User: The target is a glutaredoxin family protein: MSIDDAFGQLTPKLQSVSLQVYVSTFCFDCTRLKRLLDAHGIAYETVNISSVAGAAERLERETGKRGVPYVLVNGQHWVRGYHLEQPGRLNPELFVIELASALK

The starting nanobody, numbered sequentially, is: EVQLVESGGGLVQPGGSLTLSCAASGFTFRLYVMAWYRQAPGKKRELVAGISRDGDTMYADSVKGRFTISRDNAKNSVYLQMNSLRAEDTAVYYCAADTSYSLDDTDAIDYWGQGTLVTVSS

Folding the sequences together gives this model.
């Protein structure tokens, strides 16, 4: 299954979903994830943990670390936006699988 | 022992140019994100520019278009070309190395150099 097909199957489900991407100001992984989302027309808000009060603390409390980027789905479910052991630190197919799981 | 040694700082007039160099040793240079930070008296240390191990770059808004970061993995070196210098660029400039891809939190940076002073003055 191509990445375009995987995003195509996911996009209708995202129309009624709030996506908040937790980022920092100088973050190469954050730029990569945003490019992936933008390339597939996925709408999201950003939350900068370096400037938004309480954001870094919530991220650490709920995910166990201050690692960015993370996607918060409907204010409740976290999906990691980087994969340390993957080429380029992001596997788009794995990201889509994990995002789809958070929608269920 | 990890070392980051900066050079190239000095006194320059507004509008002038300087090139900073940072020679690295004691770690596998090509696997690290390299960055330049600066600290003016009475201010917090701030990111100036970063370069990923794959060569992607990012810059503070205050230096975009004037400064260029580059790296040479064969020489274990990172550079900062500073053009159109302004008085507000006066600071001690620090080379930094880190394995993470987020440069915001200076407490999380793995290695720091000792710094080189850049003074921009008439």
């Amino acid at each position: 299954m191509s990445i375009d097909d995987a995003f195509g199957q996911l996009t209708p489900k995202l129309q009624s979903v709030s996506l908040q991407v937790y980022v920092s100001t100088f973050c190469f992984d954050c730029t990569r994830l945003k490019r992936l989302l933008d390339a597939h027309g996925i709408a999201y808000e950003t939350v900068n943990i370096s400037s938004v009060a309480g954001a870094a603390e919530r991220l650490e409390r709920e995910t166990g670390k201050r690692g960015v980027p993370y996607v918060l789905v409907n204010g409740q479910h976290w999906v990691r936006g980087y994969h340390l052991e993957q080429p380029g630190r992001l596997n788009p197919e794995l990201f889509v699988i994990e995002l789809a799981s958070a929608l269920k | 022992e990890v070392q980051l040694v900066e050079s190239g700082g000095g006194l320059v007039q507004p509008g002038g140019s300087l090139t900073l160099s940072c020679a690295a040793s004691g770690f596998t240079f090509r696997l690290y994100v390299m960055a330049w930070y600066r600290q003016a008296p009475g201010k917090k240390r701030e990111l100036v520019a970063g370069i990923s191990r794959d060569g992607d770059t990012m810059y503070a808004d205050s230096v975009k278009g004037r400064f260029t970061i580059s790296r040479d993995n064969a020489k274990n070196s990172v550079y900062l070309q500073m053009n159109s210098l302004r008085a507000e660029d006066t600071a001690v400039y620090y080379c930094a190395a880190d394995t993470s891809y987020s440069l915001d939190d200076t407490d999380a940076i793995d290695y720091w150099g000792q710094g080189t002073l850049v003074t921009v003055s008439s």

All structures and binding changes here are computed, not measured.

Round 1 gives the binder Y59->W in CDR2, plus Y101->I and S102->N in CDR3. Y59 grazes target F26. Y101 rests against target F28, D29 and R89, sharing a backbone hydrogen bond with F28. S102 hydrogen-bonds to target S24 and touches C27. Does binding suffer, as my colleague thinks?

Reply: Yes, predicted binding is weaker. N102 still bonds to target S24 but leaves C27. I101 meets target D29, V68 and Y82, and losing F28 may be the cost.

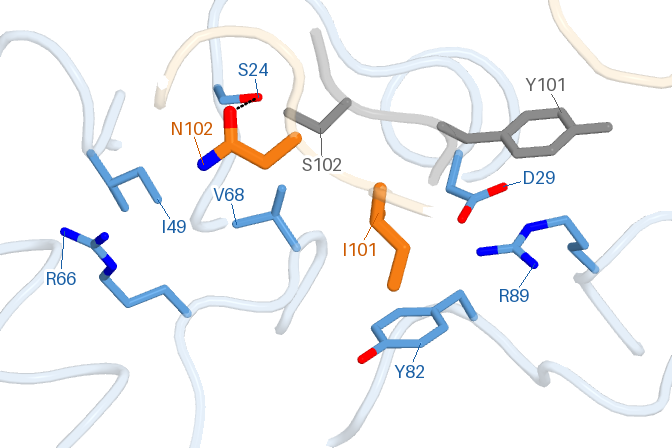
Y101->I and S102->N near target S24, D29 and V68, with old side chains gray, new ones orange and target residues blue. The close-ups each come from a single predicted structure, whose polar contacts are dashed; only those that persist from model to model count as bonds in the text.

User: Round 2 makes D56->E in CDR2 and D98->S in CDR3. D56 lies against target F28; D98 has no lasting contact. Worth pursuing?

Reply: Yes, it is predicted to bind better, and both mutations carry forward. S98 makes no lasting contact either. E56 keeps target F28 and adds a salt bridge to R32, probably through its longer reach, though neither mutation is tested alone.

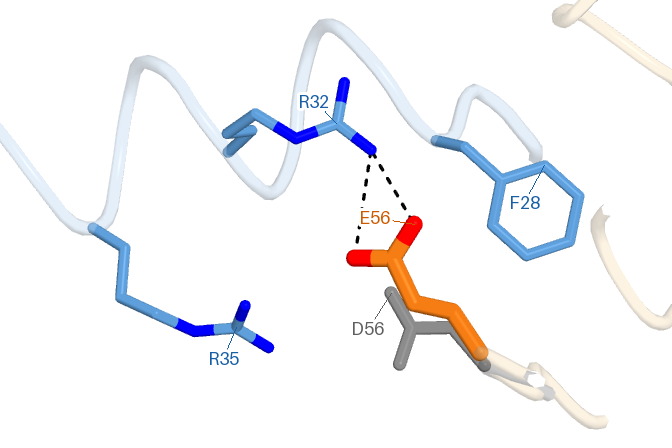
D56->E beside target F28, R32 and R35.

User: Round 3 tries T57->I and D104->S. T57 brushes target F28. D104, in CDR3, hydrogen-bonds to target S24, T25, S50 and the T25 and F26 backbone. Briefly, the effect on binding?

Reply: Predicted to impair it. I57 still brushes target F28, but S104 bonds only to the target's T25 backbone. One hydroxyl probably cannot replace a carboxylate accepting several hydrogen bonds.

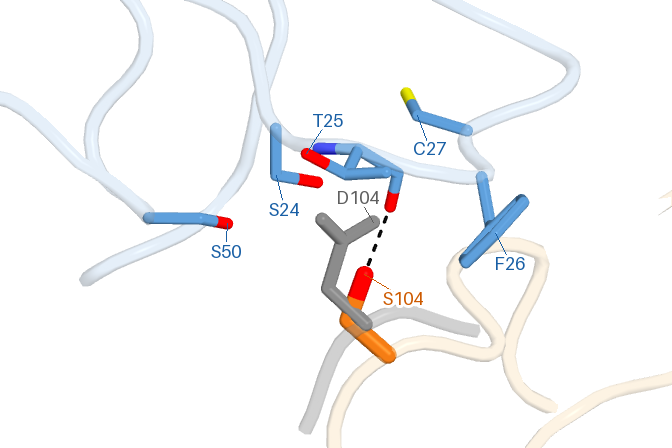
D104->S beside target S24, T25 and F26.

User: Round 4 combines E56->R, S102->D and L103->F. E56 pairs with target R32, S102 contacts target S24 and C27, and L103 bonds backbone to backbone with target F26. Stronger or weaker than the best design so far?

Reply: Much weaker in prediction, with no reliable placement to read contacts from. Arginine facing target R32 could turn attraction into repulsion.

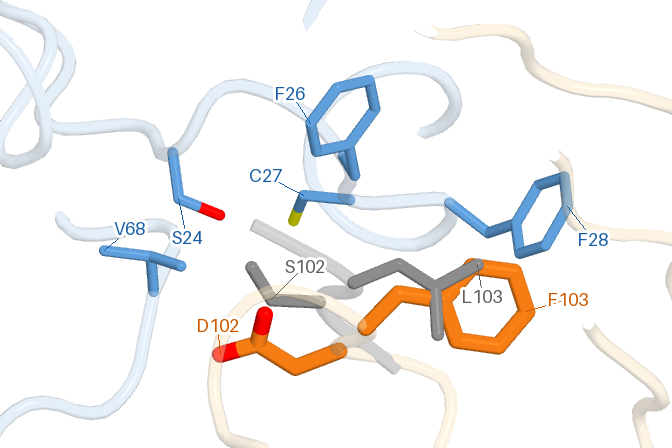
S102->D and L103->F near target S24, F26 and C27.

User: Round 5 pairs Y59->F with S102->V. Y59 skims target F26; S102 bonds to target S24 and touches C27. Gain or loss?

Reply: A predicted gain, so both stay. F59 still skims target F26. V102 gives up the hydrogen bond but keeps target C27, while binder L103 gains contact with target F28. A small hydrophobic side chain may suit the cysteine, although F59 could contribute.

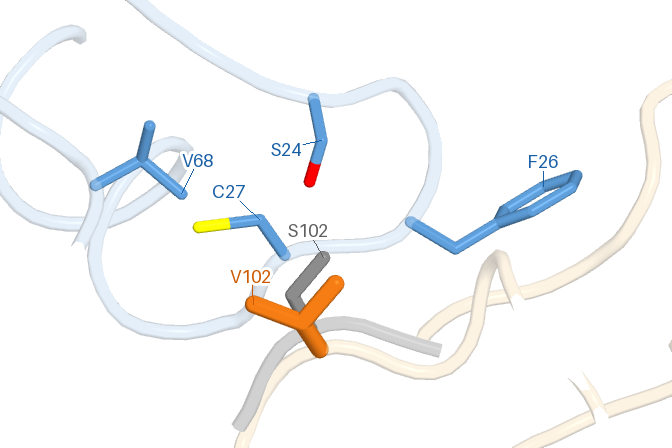
S102->V near target S24, C27 and V68.

User: Round 6 makes F59->L and Y101->F. F59 grazes target F26; Y101 contacts target F28 and R89. Is binding gained or reduced?

Reply: Predicted binding is sharply reduced, and the docking is uncertain. The tyrosine hydroxyl or the ring at 59 might matter, but the contacts cannot say which.

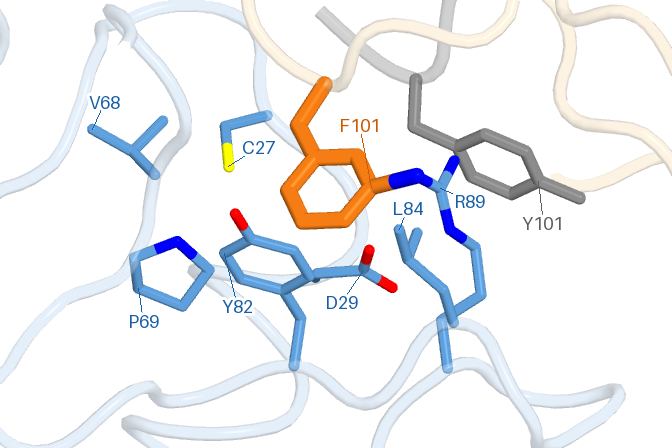
Y101->F near target D29, V68 and R89.

User: Round 7 tries M58->W and D104->R. M58, in CDR2, covers target F26, C27 and F28; D104 bonds to the target's S24 to F26 loop. Does my colleague's expectation of poorer binding hold?

Reply: Yes, predicted binding is far poorer, with no dependable arrangement. Tryptophan may crowd the interface, and arginine cannot accept aspartate's hydrogen bonds.

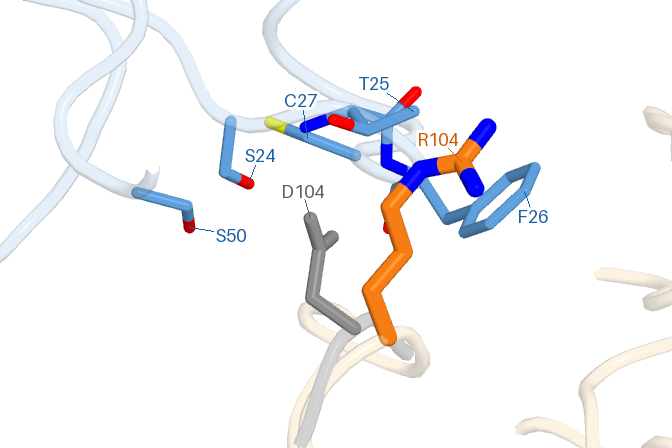
D104->R laid onto the earlier design's pose, beside target S24, T25 and F26.

User: Round 8 makes E56->W and D104->M. E56 contacts target F28 and R32; D104 grips that same target loop. Is this one worth pursuing?

Reply: No, it is expected to bind much worse, and its contacts are uncertain. Removing both carboxylates probably sacrifices the salt bridge and the loop's hydrogen bonds together.

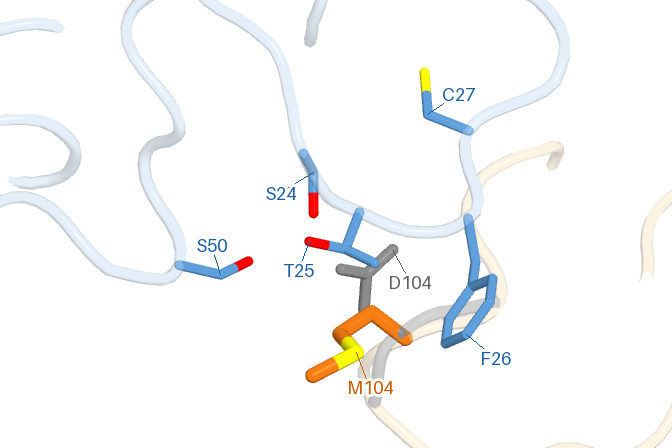
D104->M near target S24, T25 and S50.

User: Round 9 combines Y101->I and D104->L. Y101 lies against target F28 and R89, and D104 against target S24, T25 and F26. In short, what happens?

Reply: Modelled binding falls steeply, leaving no trustworthy complex. Leucine resembles aspartate in shape but lacks its polar atoms, and isoleucine may replace an aromatic ring poorly.

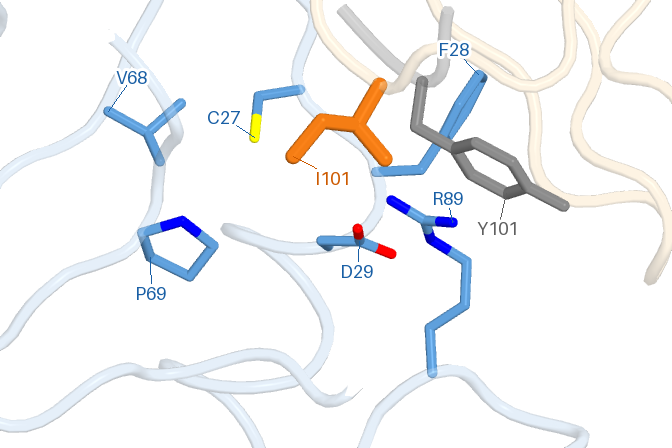
Y101->I near target F28, D29 and R89.

User: Round 10 brings I51->V, F59->S and V102->A. I51 and F59 lightly touch target F28 and F26 respectively; V102 presses on target C27. A stronger binder or a weaker one?

Reply: A far weaker one, as modelled. V51 changes little, S59 loses touch, and A102 only skims the target. Binder L103 leaves target F28, although binder D54 gains a salt bridge to target R32. Alanine may be too small to support CDR3's packing.

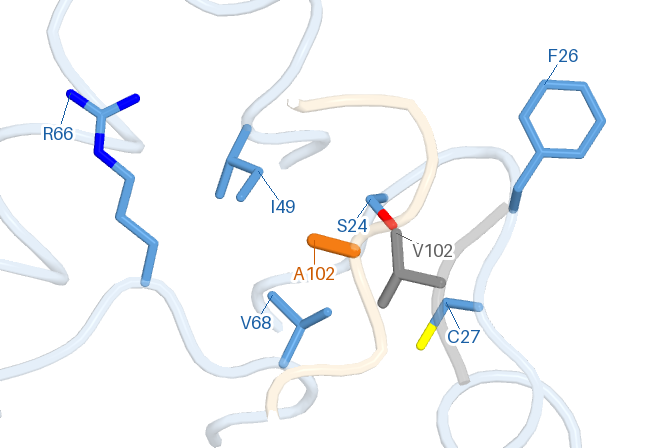
V102->A among target S24, C27 and V68.

User: Round 11 pairs I51->V with E56->V. I51 grazes target F28; E56 touches it and pairs with target R32. A gain or a loss?

Reply: A predicted loss. V51 still grazes target F28, V56 meets target F28 and T31, and binder D54 takes over the salt bridge. That apparently does not make up for the glutamate, though V51 may share the blame.

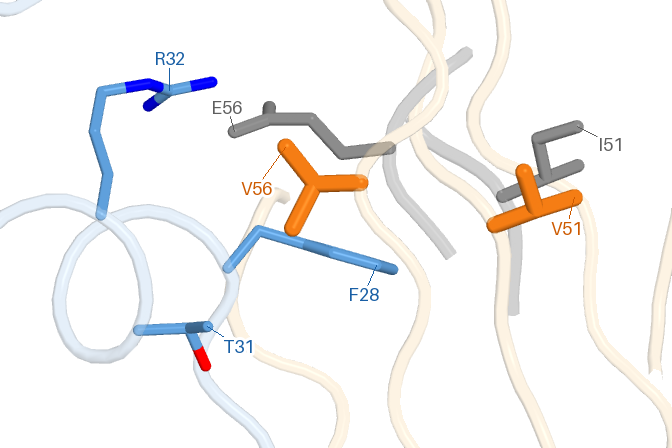
E56->V and I51->V near target F28, T31 and R32.

User: Round 12 tries F59->I and Y101->L. F59 brushes target F26; Y101 meets target F28 and R89. Does binding rise or fall?

Reply: It falls greatly in the prediction, and no clear binding mode emerges. Branched side chains may not reproduce the flat rings' packing at one or both positions.

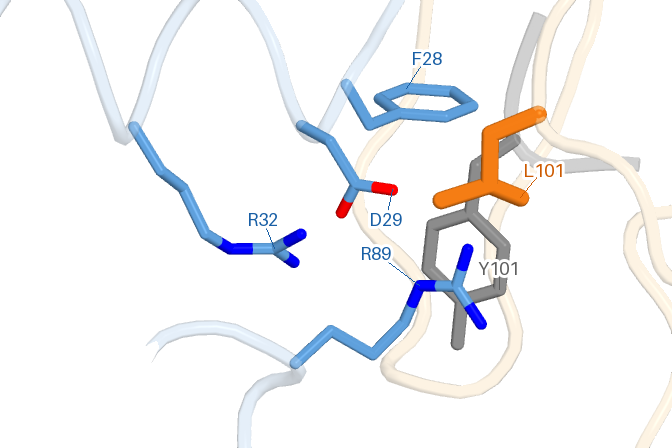
Y101->L beside target F28, D29 and R89.

User: Round 13 combines T57->G, Y101->E and D104->N. T57 skims target F28, Y101 contacts target F28 and R89, and D104 holds the target's S24 to F26 loop. Is it weaker, as my colleague suspects?

Reply: Yes, far weaker by prediction. G57 still skims target F28. E101 keeps the backbone bond and pairs with target R32, but sits near negatively charged target D29. N104 bonds to target S24 and S50 but loses the loop's backbone. Binder E56 loses target R32 and F28, and binder L103 also leaves F28. Charge repulsion and a loosened loop plausibly both contribute.

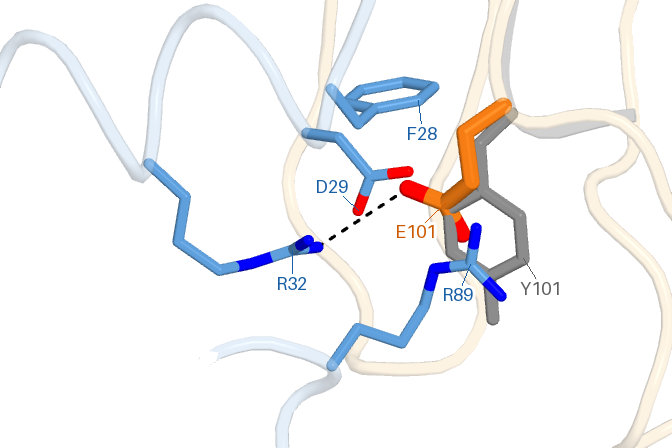
Y101->E among target F28, D29 and R32.

User: Round 14 makes V33->L in CDR1 and D54->N in CDR2. V33 touches target F28; D54 has no consistent partner. Worth taking further?

Reply: No, computed binding is worse. L33 still touches target F28 and N54 remains unpartnered, so the contacts do not explain the decline.

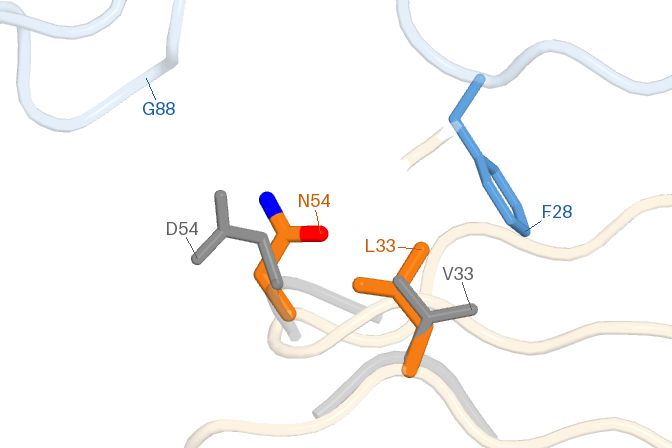
V33->L and D54->N with target F28 and G88.

User: Round 16 follows, but first round 15: E56->D, Y101->I and V102->W. E56 pairs with target R32, Y101 meets target F28 and R89, and V102 touches target C27. Briefly, the result?

Reply: Predicted binding is badly impaired, with no credible placement. Tryptophan may overfill valine's space, though the shorter acid or missing tyrosine could also matter.

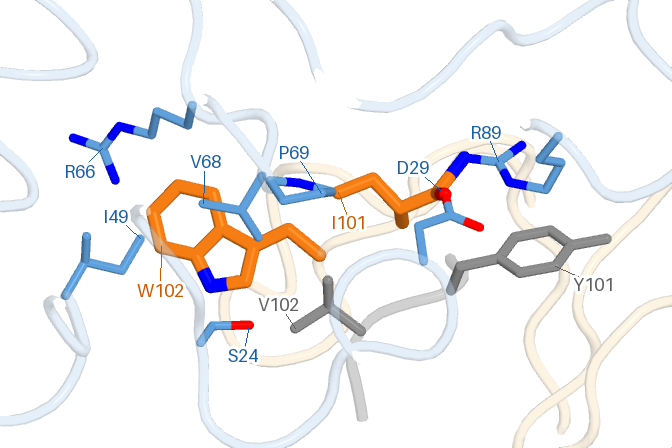
Y101->I and V102->W near target S24, D29 and V68.

User: Round 16 changes CDR2 with S52->L, R53->S and F59->Y. S52 rests on target F28, R53 has no stable contact, and F59 grazes target F26. Stronger or weaker than the best design so far?

Reply: Stronger in prediction, and all three are kept. L52 lies against target F28, which binder V33 now leaves. S53 stays free, Y59 grazes target F26, and binder D54 gains a salt bridge to target R32. Leucine may cover the phenyl ring better, and removing arginine may ease the approach to R32, but no mutation is isolated.

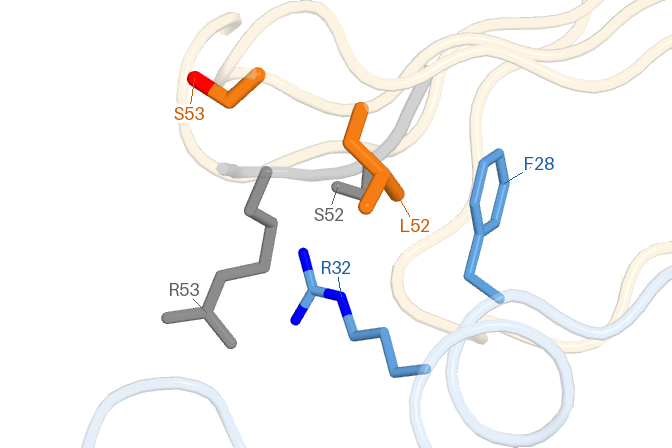
S52->L and R53->S near target F28 and R32.

User: Which design is best overall, and what does this target want?

Reply: The round 16 design, predicted to bind far better than the start, carries S52->L, R53->S, D56->E, D98->S and S102->V: EVQLVESGGGLVQPGGSLTLSCAASGFTFRLYVMAWYRQAPGKKRELVAGILSDGETMYADSVKGRFTISRDNAKNSVYLQMNSLRAEDTAVYYCAASTSYVLDDTDAIDYWGQGTLVTVSS

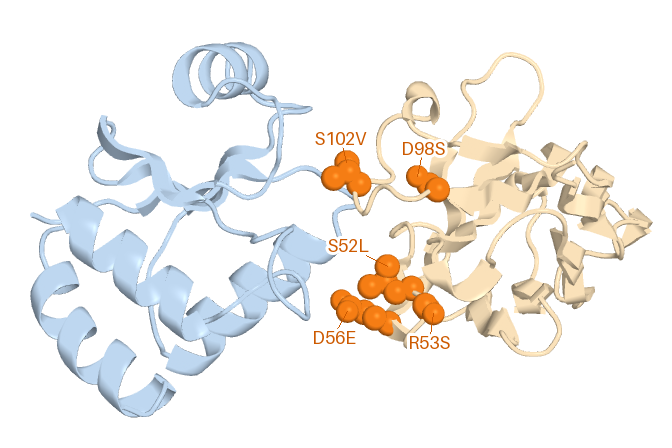
The final complex, with the target pale blue, the binder pale orange and side chains that differ from the start as orange spheres.

The predictions favor hydrophobic cover for target F26, C27 and F28, supplied by binder L47, L52, M58, A60, V102 and L103, with backbone hydrogen bonds from binder Y101 and L103. They favor acids at binder 54 and 56, both pairing with target R32 and the glutamate also reaching R35. They also favor tyrosine at binder 101, against target F28, D29 and R89, and aspartate at binder 104 to hold the target's S24 to F26 loop.

Because mutations come in groups, the warnings are inferences: avoid replacing binder Y101 or D104, removing the acid at 56 or the aromatic ring at 59, and making 102 tiny, bulky or charged.